The binder covered the edge and face of a β-sheet on a PepSY domain-containing protein from Bacillaceae, reaching onto nearby loops and a helix. This surface offered exposed backbone, aromatic and aliphatic side chains, and a few charges. None of the binders described here was made or tested, and all structures and binding effects are predictions.

Target sequence: MKWGRFLLGMAAGALGGYLLFKRTQDRPLRPEKIIETLKKQYKEQMTIVGSWIYVEPRTEEMEGVQYRIYQCGLTGLVDGKPHHFEFKVDADTGHVLQVEN

Starting sequence of the 93-residue minibinder: SLREKYEELIELMKSTLENFDLSPEQREGIENLIEIIQIAYSIYERIGEGLIKDLEPLAKLAEKMHKEMPGIMGEIFPMMMEFIEELKAVAAQ

Modelled complex:
């Protein structure tokens, strides 16, 4: 039976895949990149006068799904009036999950 | 304290709205600063430590207004700059 060598190859590949997966799971996008991206997305819609981001992502459940998120915000002038927008951004993908204003 | 500076700044800007003969553009500018400062302070109160804040655009807006209406902005501008710097310092690492 050649199962021992086959199982060793599968175990090594599975362990290597797991370690790579774990490393990508533990490395969220940088908060500076999150804010920079949001500012680029919204600068044509408002004159941005301030921005903020929590530097530490947190876990939050949304519609039964666990996300690692950044809480952040932009303050700007929209039609000459101040508005503040708050965002929950997926820390692993950069996708905006929620916008509150 | 930051709260005392906030309250003093807001009161100065409100007093400016009452005591100066402002054009519509000047009035709107001061009203915008009041609201932006109120927003910034409310975020500080709710959220606390561990923030990255970029308030440089607000500082530049205040500088532009000071250049355009120096008498009206007079005491407001240095008080705003001090408030912005203290807000940055409290929130930063």
């Amino acid at each position: 039976m050649k199962w021992g060598r086959f199982l060793l190859g599968m175990a090594a590949g599975a362990l290597g895949g797991y370690l790579l997966f774990k490393r990508t799971q533990d490395r969220p996008l940088r908060p500076e990149k999150i804010i920079e991206t949001l500012k680029k997305q919204y600068k044509e819609q408002m004159t941005i006068v301030g921005s903020w981001i929590y530097v530490e992502p947190r876990t939050e459940e949304m519609e039964g799904v666990q996300y690692r998120i950044y809480q952040c915000g932009l303050t700007g002038l929209v039609d000459g009036k101040p508005h503040h927008f708050e965002f929950k951004v997926d820390a692993d993908t950069g996708h905006v999950l929620q916008v509150e204003n | 304290s930051l709260r005392e500076k906030y309250e003093e700044l807001i009161e100065l800007m409100k007093s400016t709205l009452e005591n100066f003969d402002l054009s519509p553009e000047q009035r709107e500018g001061i009203e915008n600063l009041i609201e932006i400062i109120q927003i910034a302070y409310s975020i500080y109160e709710r959220i606390g430590e561990g923030l990255i804040k970029d308030l440089e655009p607000l500082a530049k807006l205040a500088e532009k207004m000071h250049k355009e209406m120096p008498g009206i902005m007079g005491e407001i501008f240095p008080m705003m700059m001090e408030f912005i710097e203290e807000l940055k310092a409290v929130a930063a690492q």

In the starting model, the binder's second helix lay across the target's V49, W52, Y54, P82 and H84. A short binder strand paired with the target's backbone at S51 and I53, and the beginning of the third helix rested against the target's V49. Each variant carried one swap and was compared with the parent sequence, meaning the best design up to that point.

Predicted binding after swapping P to K at position 57 was far worse than that of the parent sequence. The proline, at the start of the binder's third helix, had rested on the target's V49, and with lysine the binder could not be placed reliably. A flexible, charged side chain was probably a poor substitute for a compact ring beside valine, and proline may also have helped shape the start of the helix.

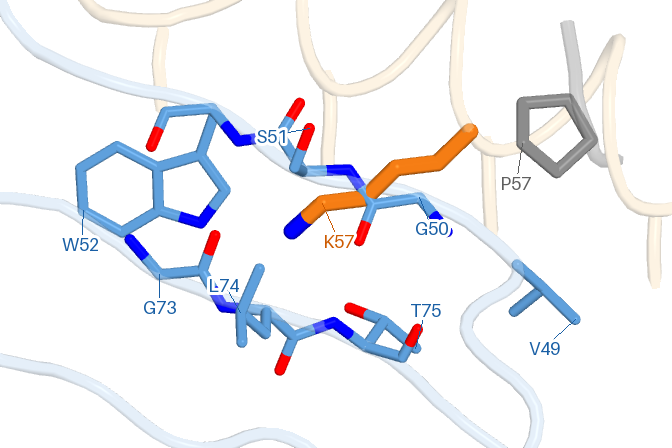
P to K at position 57, overlaid on the parent's pose, with the old side chain in gray, the new one in orange and target residues including V49, G50 and S51 in blue. Dashes in these pictures mark polar contacts in a single prediction; the text counts only contacts that most of the models share.

With I to W at position 36, modelled affinity sank far below that of the parent sequence. The isoleucine had reached from the second helix to the target's V49 and P82, whereas the variant had no dependable bound arrangement. Both side chains are hydrophobic, so the likely trouble was an indole too large for the space.

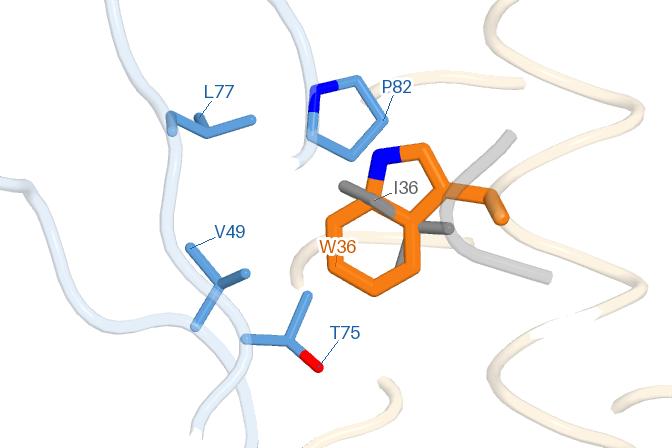
I to W at position 36, with the target's V49, T75, L77 and P82.

Swapping I to Q at position 52 rendered the binder much less potent in the predictions. This strand residue had touched the target's P31, E32, I53 and V55. Glutamine kept the backbone hydrogen bond to I53 but packed only against V55. Nearby, the binder's G50 lost its backbone bond to the target's V55, and the binder's L51 came off the target's W52. A polar side chain here appeared to loosen the neighboring stretch as well.

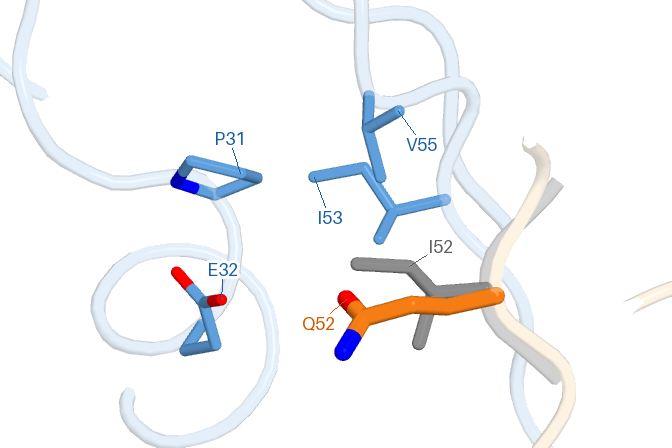
I to Q at position 52, with the target's P31, E32, I53 and V55.

For I to V at position 47, the computed verdict was strongly unfavorable. At the end of the second helix, isoleucine had lain against the target's W52 and Y54, and with valine no convincing complex emerged. Valine is only one carbon smaller, which suggested that reaching these aromatic rings took the full length of isoleucine.

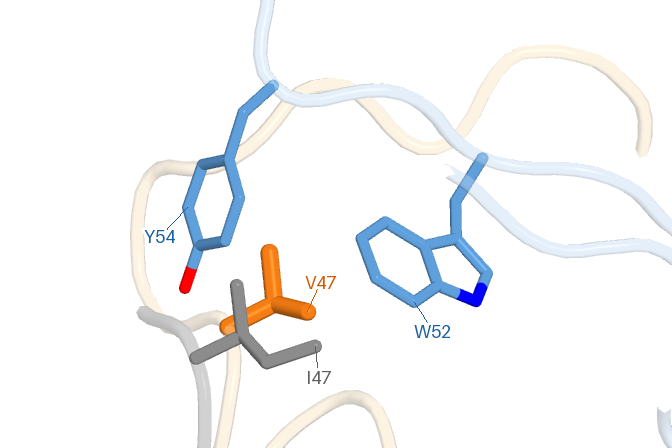
I to V at position 47, with the target's W52 and Y54.

Next came D to H at position 54, and predicted binding worsened sharply. The aspartate had tied the binder's strand to the target through a salt bridge with K39 and a backbone hydrogen bond with S51. The variant's position on the target was uncertain. Histidine is bulkier and lacks a negative charge, so losing the attraction to lysine was a plausible cause.

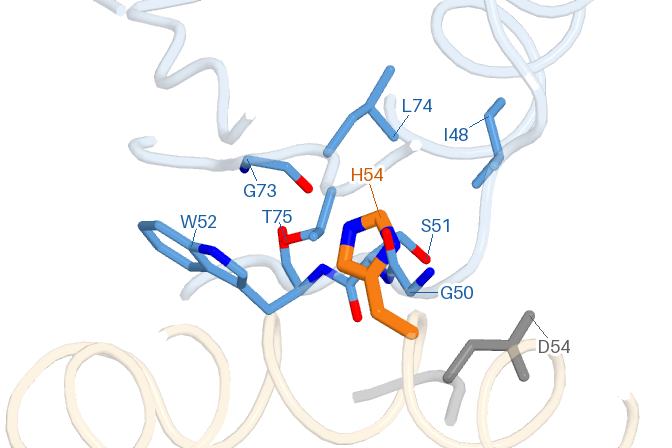
D to H at position 54, overlaid on the parent's pose, with target residues including I48, G50, S51 and W52.

After R to L at position 46, computed binding was far weaker than that of the parent sequence. Arginine had extended from the second helix to form a salt bridge with the target's E86, while leucine found no lasting partner. Leucine generally sits well in helices, so the loss of charge and reach was the likelier explanation.

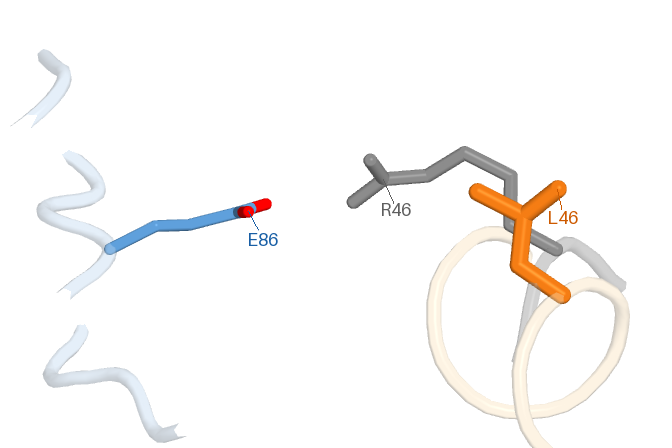
R to L at position 46, with the target's E86.

The expected affinity of the variant with D to P at position 54 fell far below that of the parent sequence. The links to the target's K39 and S51 disappeared, consistent with proline having neither a charge nor a backbone amide hydrogen. The binder's G50 and I52 also lost their backbone bonds to the target, and its L51 left the target's W52. The binder's R46 gained a contact with that tryptophan, apparently little compensation for an unpaired strand.

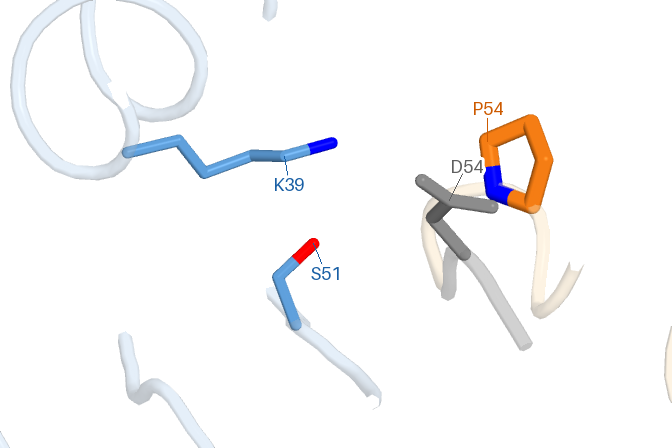
D to P at position 54, with the target's K39 and S51.

Swapping L to W at position 58 was predicted to make the binder far less potent. This third-helix residue kept its backbone hydrogen bond to the target's V49, and tryptophan even added packing against that valine. The contacts did not explain the loss, although the large ring may have been hard for the binder's own fold to accommodate.

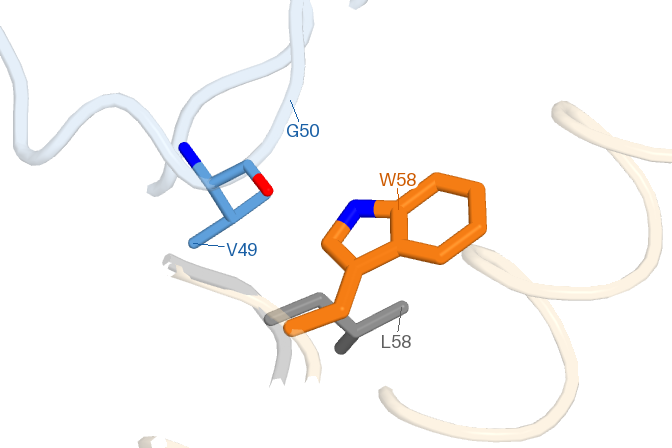
L to W at position 58, with the target's V49 and G50.

For E to Q at position 28, the predicted binding verdict was favorable. Glutamate, on the second helix, had only grazed the target's G80 and K81, and glutamine just brushed G80. The swap removed a negative charge at the rim while keeping size and polarity, but no new contact accounted for the gain. This variant became the parent sequence.

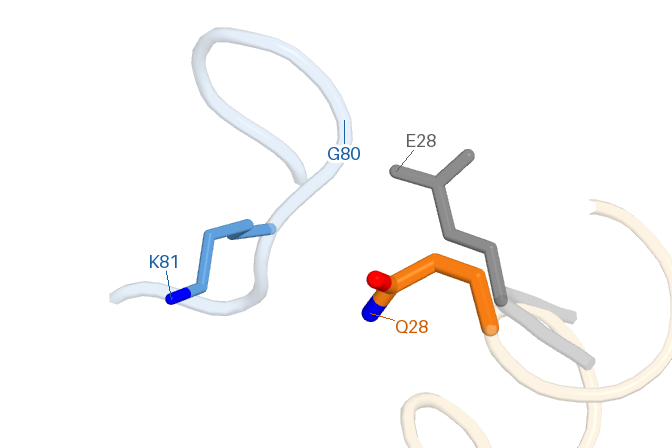
E to Q at position 28, with the target's G80 and K81.

The next swap was E to Q at position 49, and modelled binding improved. Both residues, in the loop before the binder's strand, made only glancing contact with the target's Y54. Farther away, the binder's I39 began to touch the target's T75. Removing the charge may have let the binder settle a little differently, though the evidence was indirect. Q49 was carried forward with Q28.

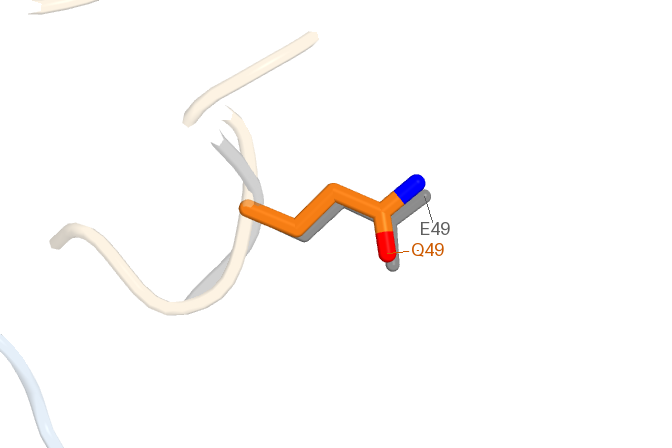
E to Q at position 49, with no target residue near enough to be drawn.

Computed binding after K to F at position 53 was better than that of the parent sequence. Lysine had skimmed the target's S51 and W52, whereas phenylalanine lay against W52. An aromatic ring suits both a strand and a tryptophan neighbor, which probably explained the gain. It came even though the binder's I39 lost the target's T75, and its I52 stopped packing against the target's E32 and I53. F53 joined Q28 and Q49 in the parent sequence.

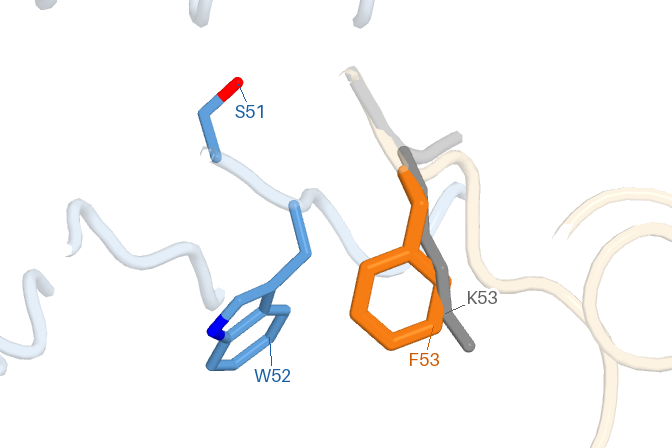
K to F at position 53, with the target's S51 and W52.

With L to Y at position 55, predicted affinity stayed about level with the parent sequence. Leucine, in the loop after the binder's strand, had hardly reached the target's V49 and G50. Tyrosine pressed against the target's G50, S51 and T75 and hydrogen-bonded to T75. The binder's I36 also met that threonine, and its I52 regained the target's E32 and I53. The cost of burying polar groups may have offset the added contacts, and the swap was not kept.

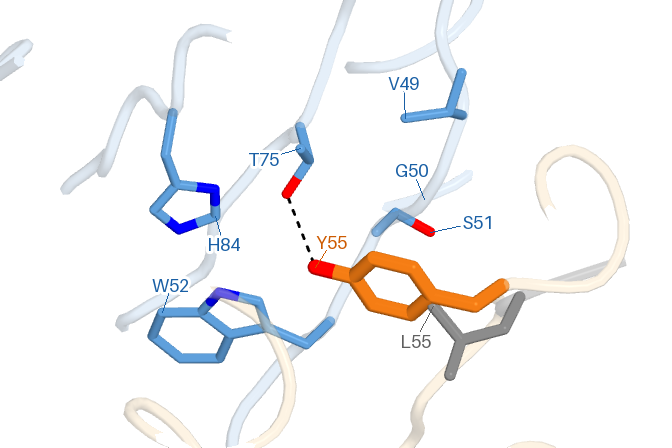
L to Y at position 55, with target residues including V49, G50, S51 and T75.

Swapping G to S at position 74 left the modelled binder neither more nor less potent. Neither residue engaged the target consistently from this binder loop, so a small polar side chain presumably had little to influence. The parent sequence kept glycine.

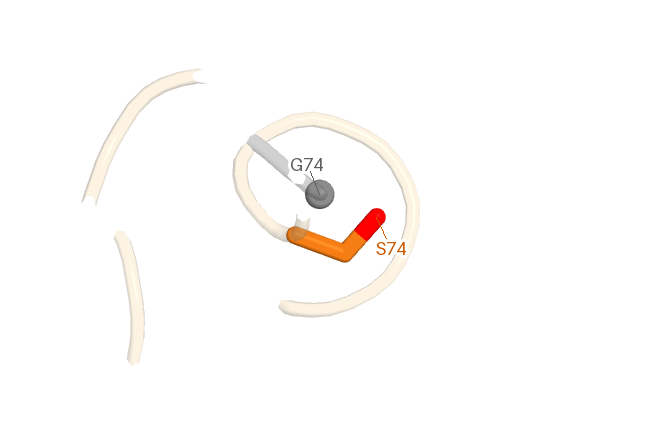
G to S at position 74, with no target residue close enough to show.

For Q to E at position 28, which restored the starting residue, the computed verdict was neutral. In this background either side chain leaned on the target's K81, and glutamate formed no salt bridge with it. The earlier advantage of glutamine may therefore have depended on the surrounding sequence, or been less secure than it first looked. Q28 stayed in place.

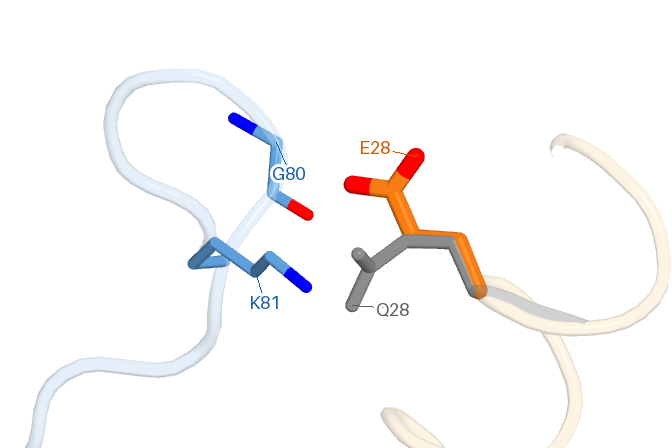
Q to E at position 28, with the target's G80 and K81.

Then came I to V at position 36, and predicted binding held. Valine preserved the contacts with the target's V49 and P82 and added T75. Set beside the tryptophan variant, this suggested a site that accepted compact, branched hydrophobic residues but had little room for a large ring. Isoleucine was retained.

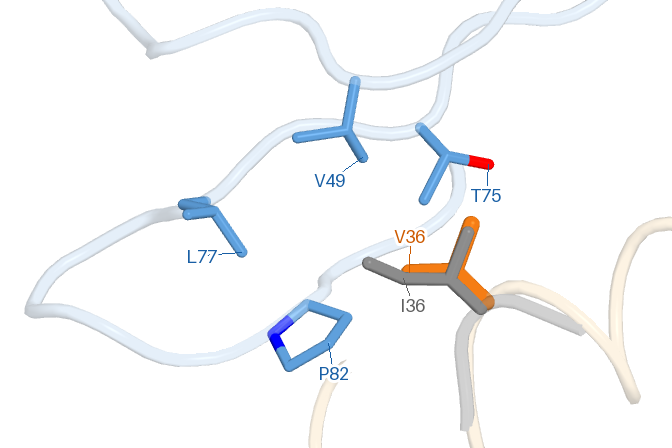
I to V at position 36, with the target's V49, T75, L77 and P82.

Expected binding after L to I at position 51 was on par with that of the parent sequence. Leucine, on the binder's strand, had by then been touching both W52 and Y54 of the target. Isoleucine kept only W52, while the binder's I52 recovered its contact with the target's E32. Either aliphatic shape seemed adequate beside the tryptophan, and the parent sequence was unchanged.

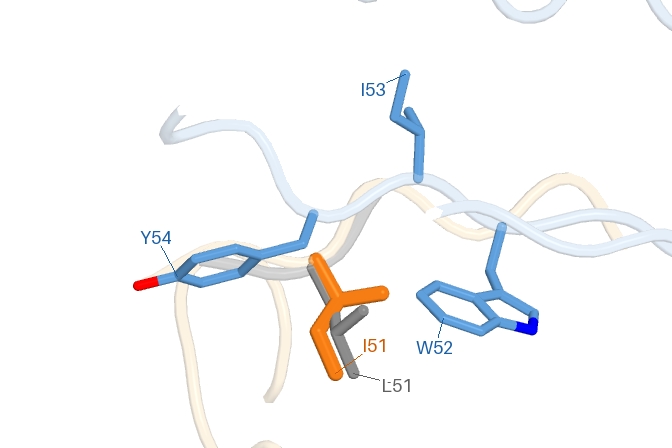
L to I at position 51, with the target's W52, I53 and Y54.

The best design overall combined E to Q at position 28, E to Q at position 49 and K to F at position 53. Its interface was modelled with confidence, and its predicted binding was far better than that of the starting design.

Final sequence: SLREKYEELIELMKSTLENFDLSPEQRQGIENLIEIIQIAYSIYERIGQGLIFDLEPLAKLAEKMHKEMPGIMGEIFPMMMEFIEELKAVAAQ

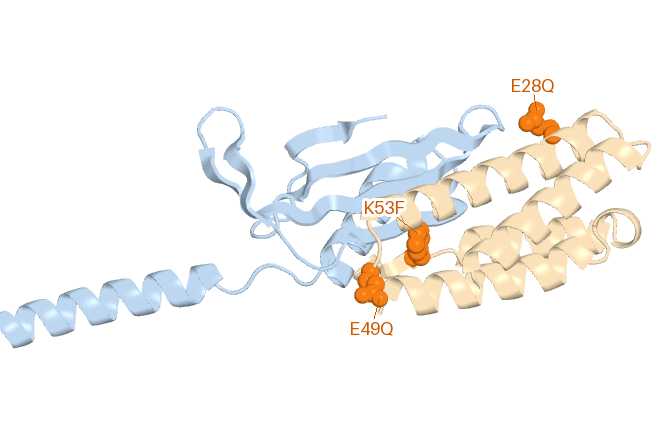
The whole final complex, with the target in pale blue, the binder in pale orange and the side chains that differ from the start as orange spheres.

The predictions favored a binder that paired a short strand with the edge of the target's sheet, using backbone hydrogen bonds from binder positions 50, 52, 54 and 58, and that surrounded the target's W52 with hydrophobic side chains. On the binder, this meant isoleucine at 47, leucine or isoleucine at 51 and phenylalanine at 53, with isoleucine at 52 against the target's V55. Near the target's V49, they favored isoleucine or valine at binder position 36, proline at 57 and leucine at 58. They also favored complementary charges, with the binder's R46 facing the target's E86 and its D54 facing the target's K39. At the binder's rim, glutamine was preferred to glutamate at 49 and, less certainly, at 28.

The swaps to avoid, according to the predictions, were those that put tryptophan at binder position 36 or 58, shortened 47, made 52 polar, placed lysine at 57, removed either salt bridge or interrupted the strand with proline. Added contacts alone were a poor guide, since tyrosine at 55 and tryptophan at 58 both touched more of the target without improving computed binding.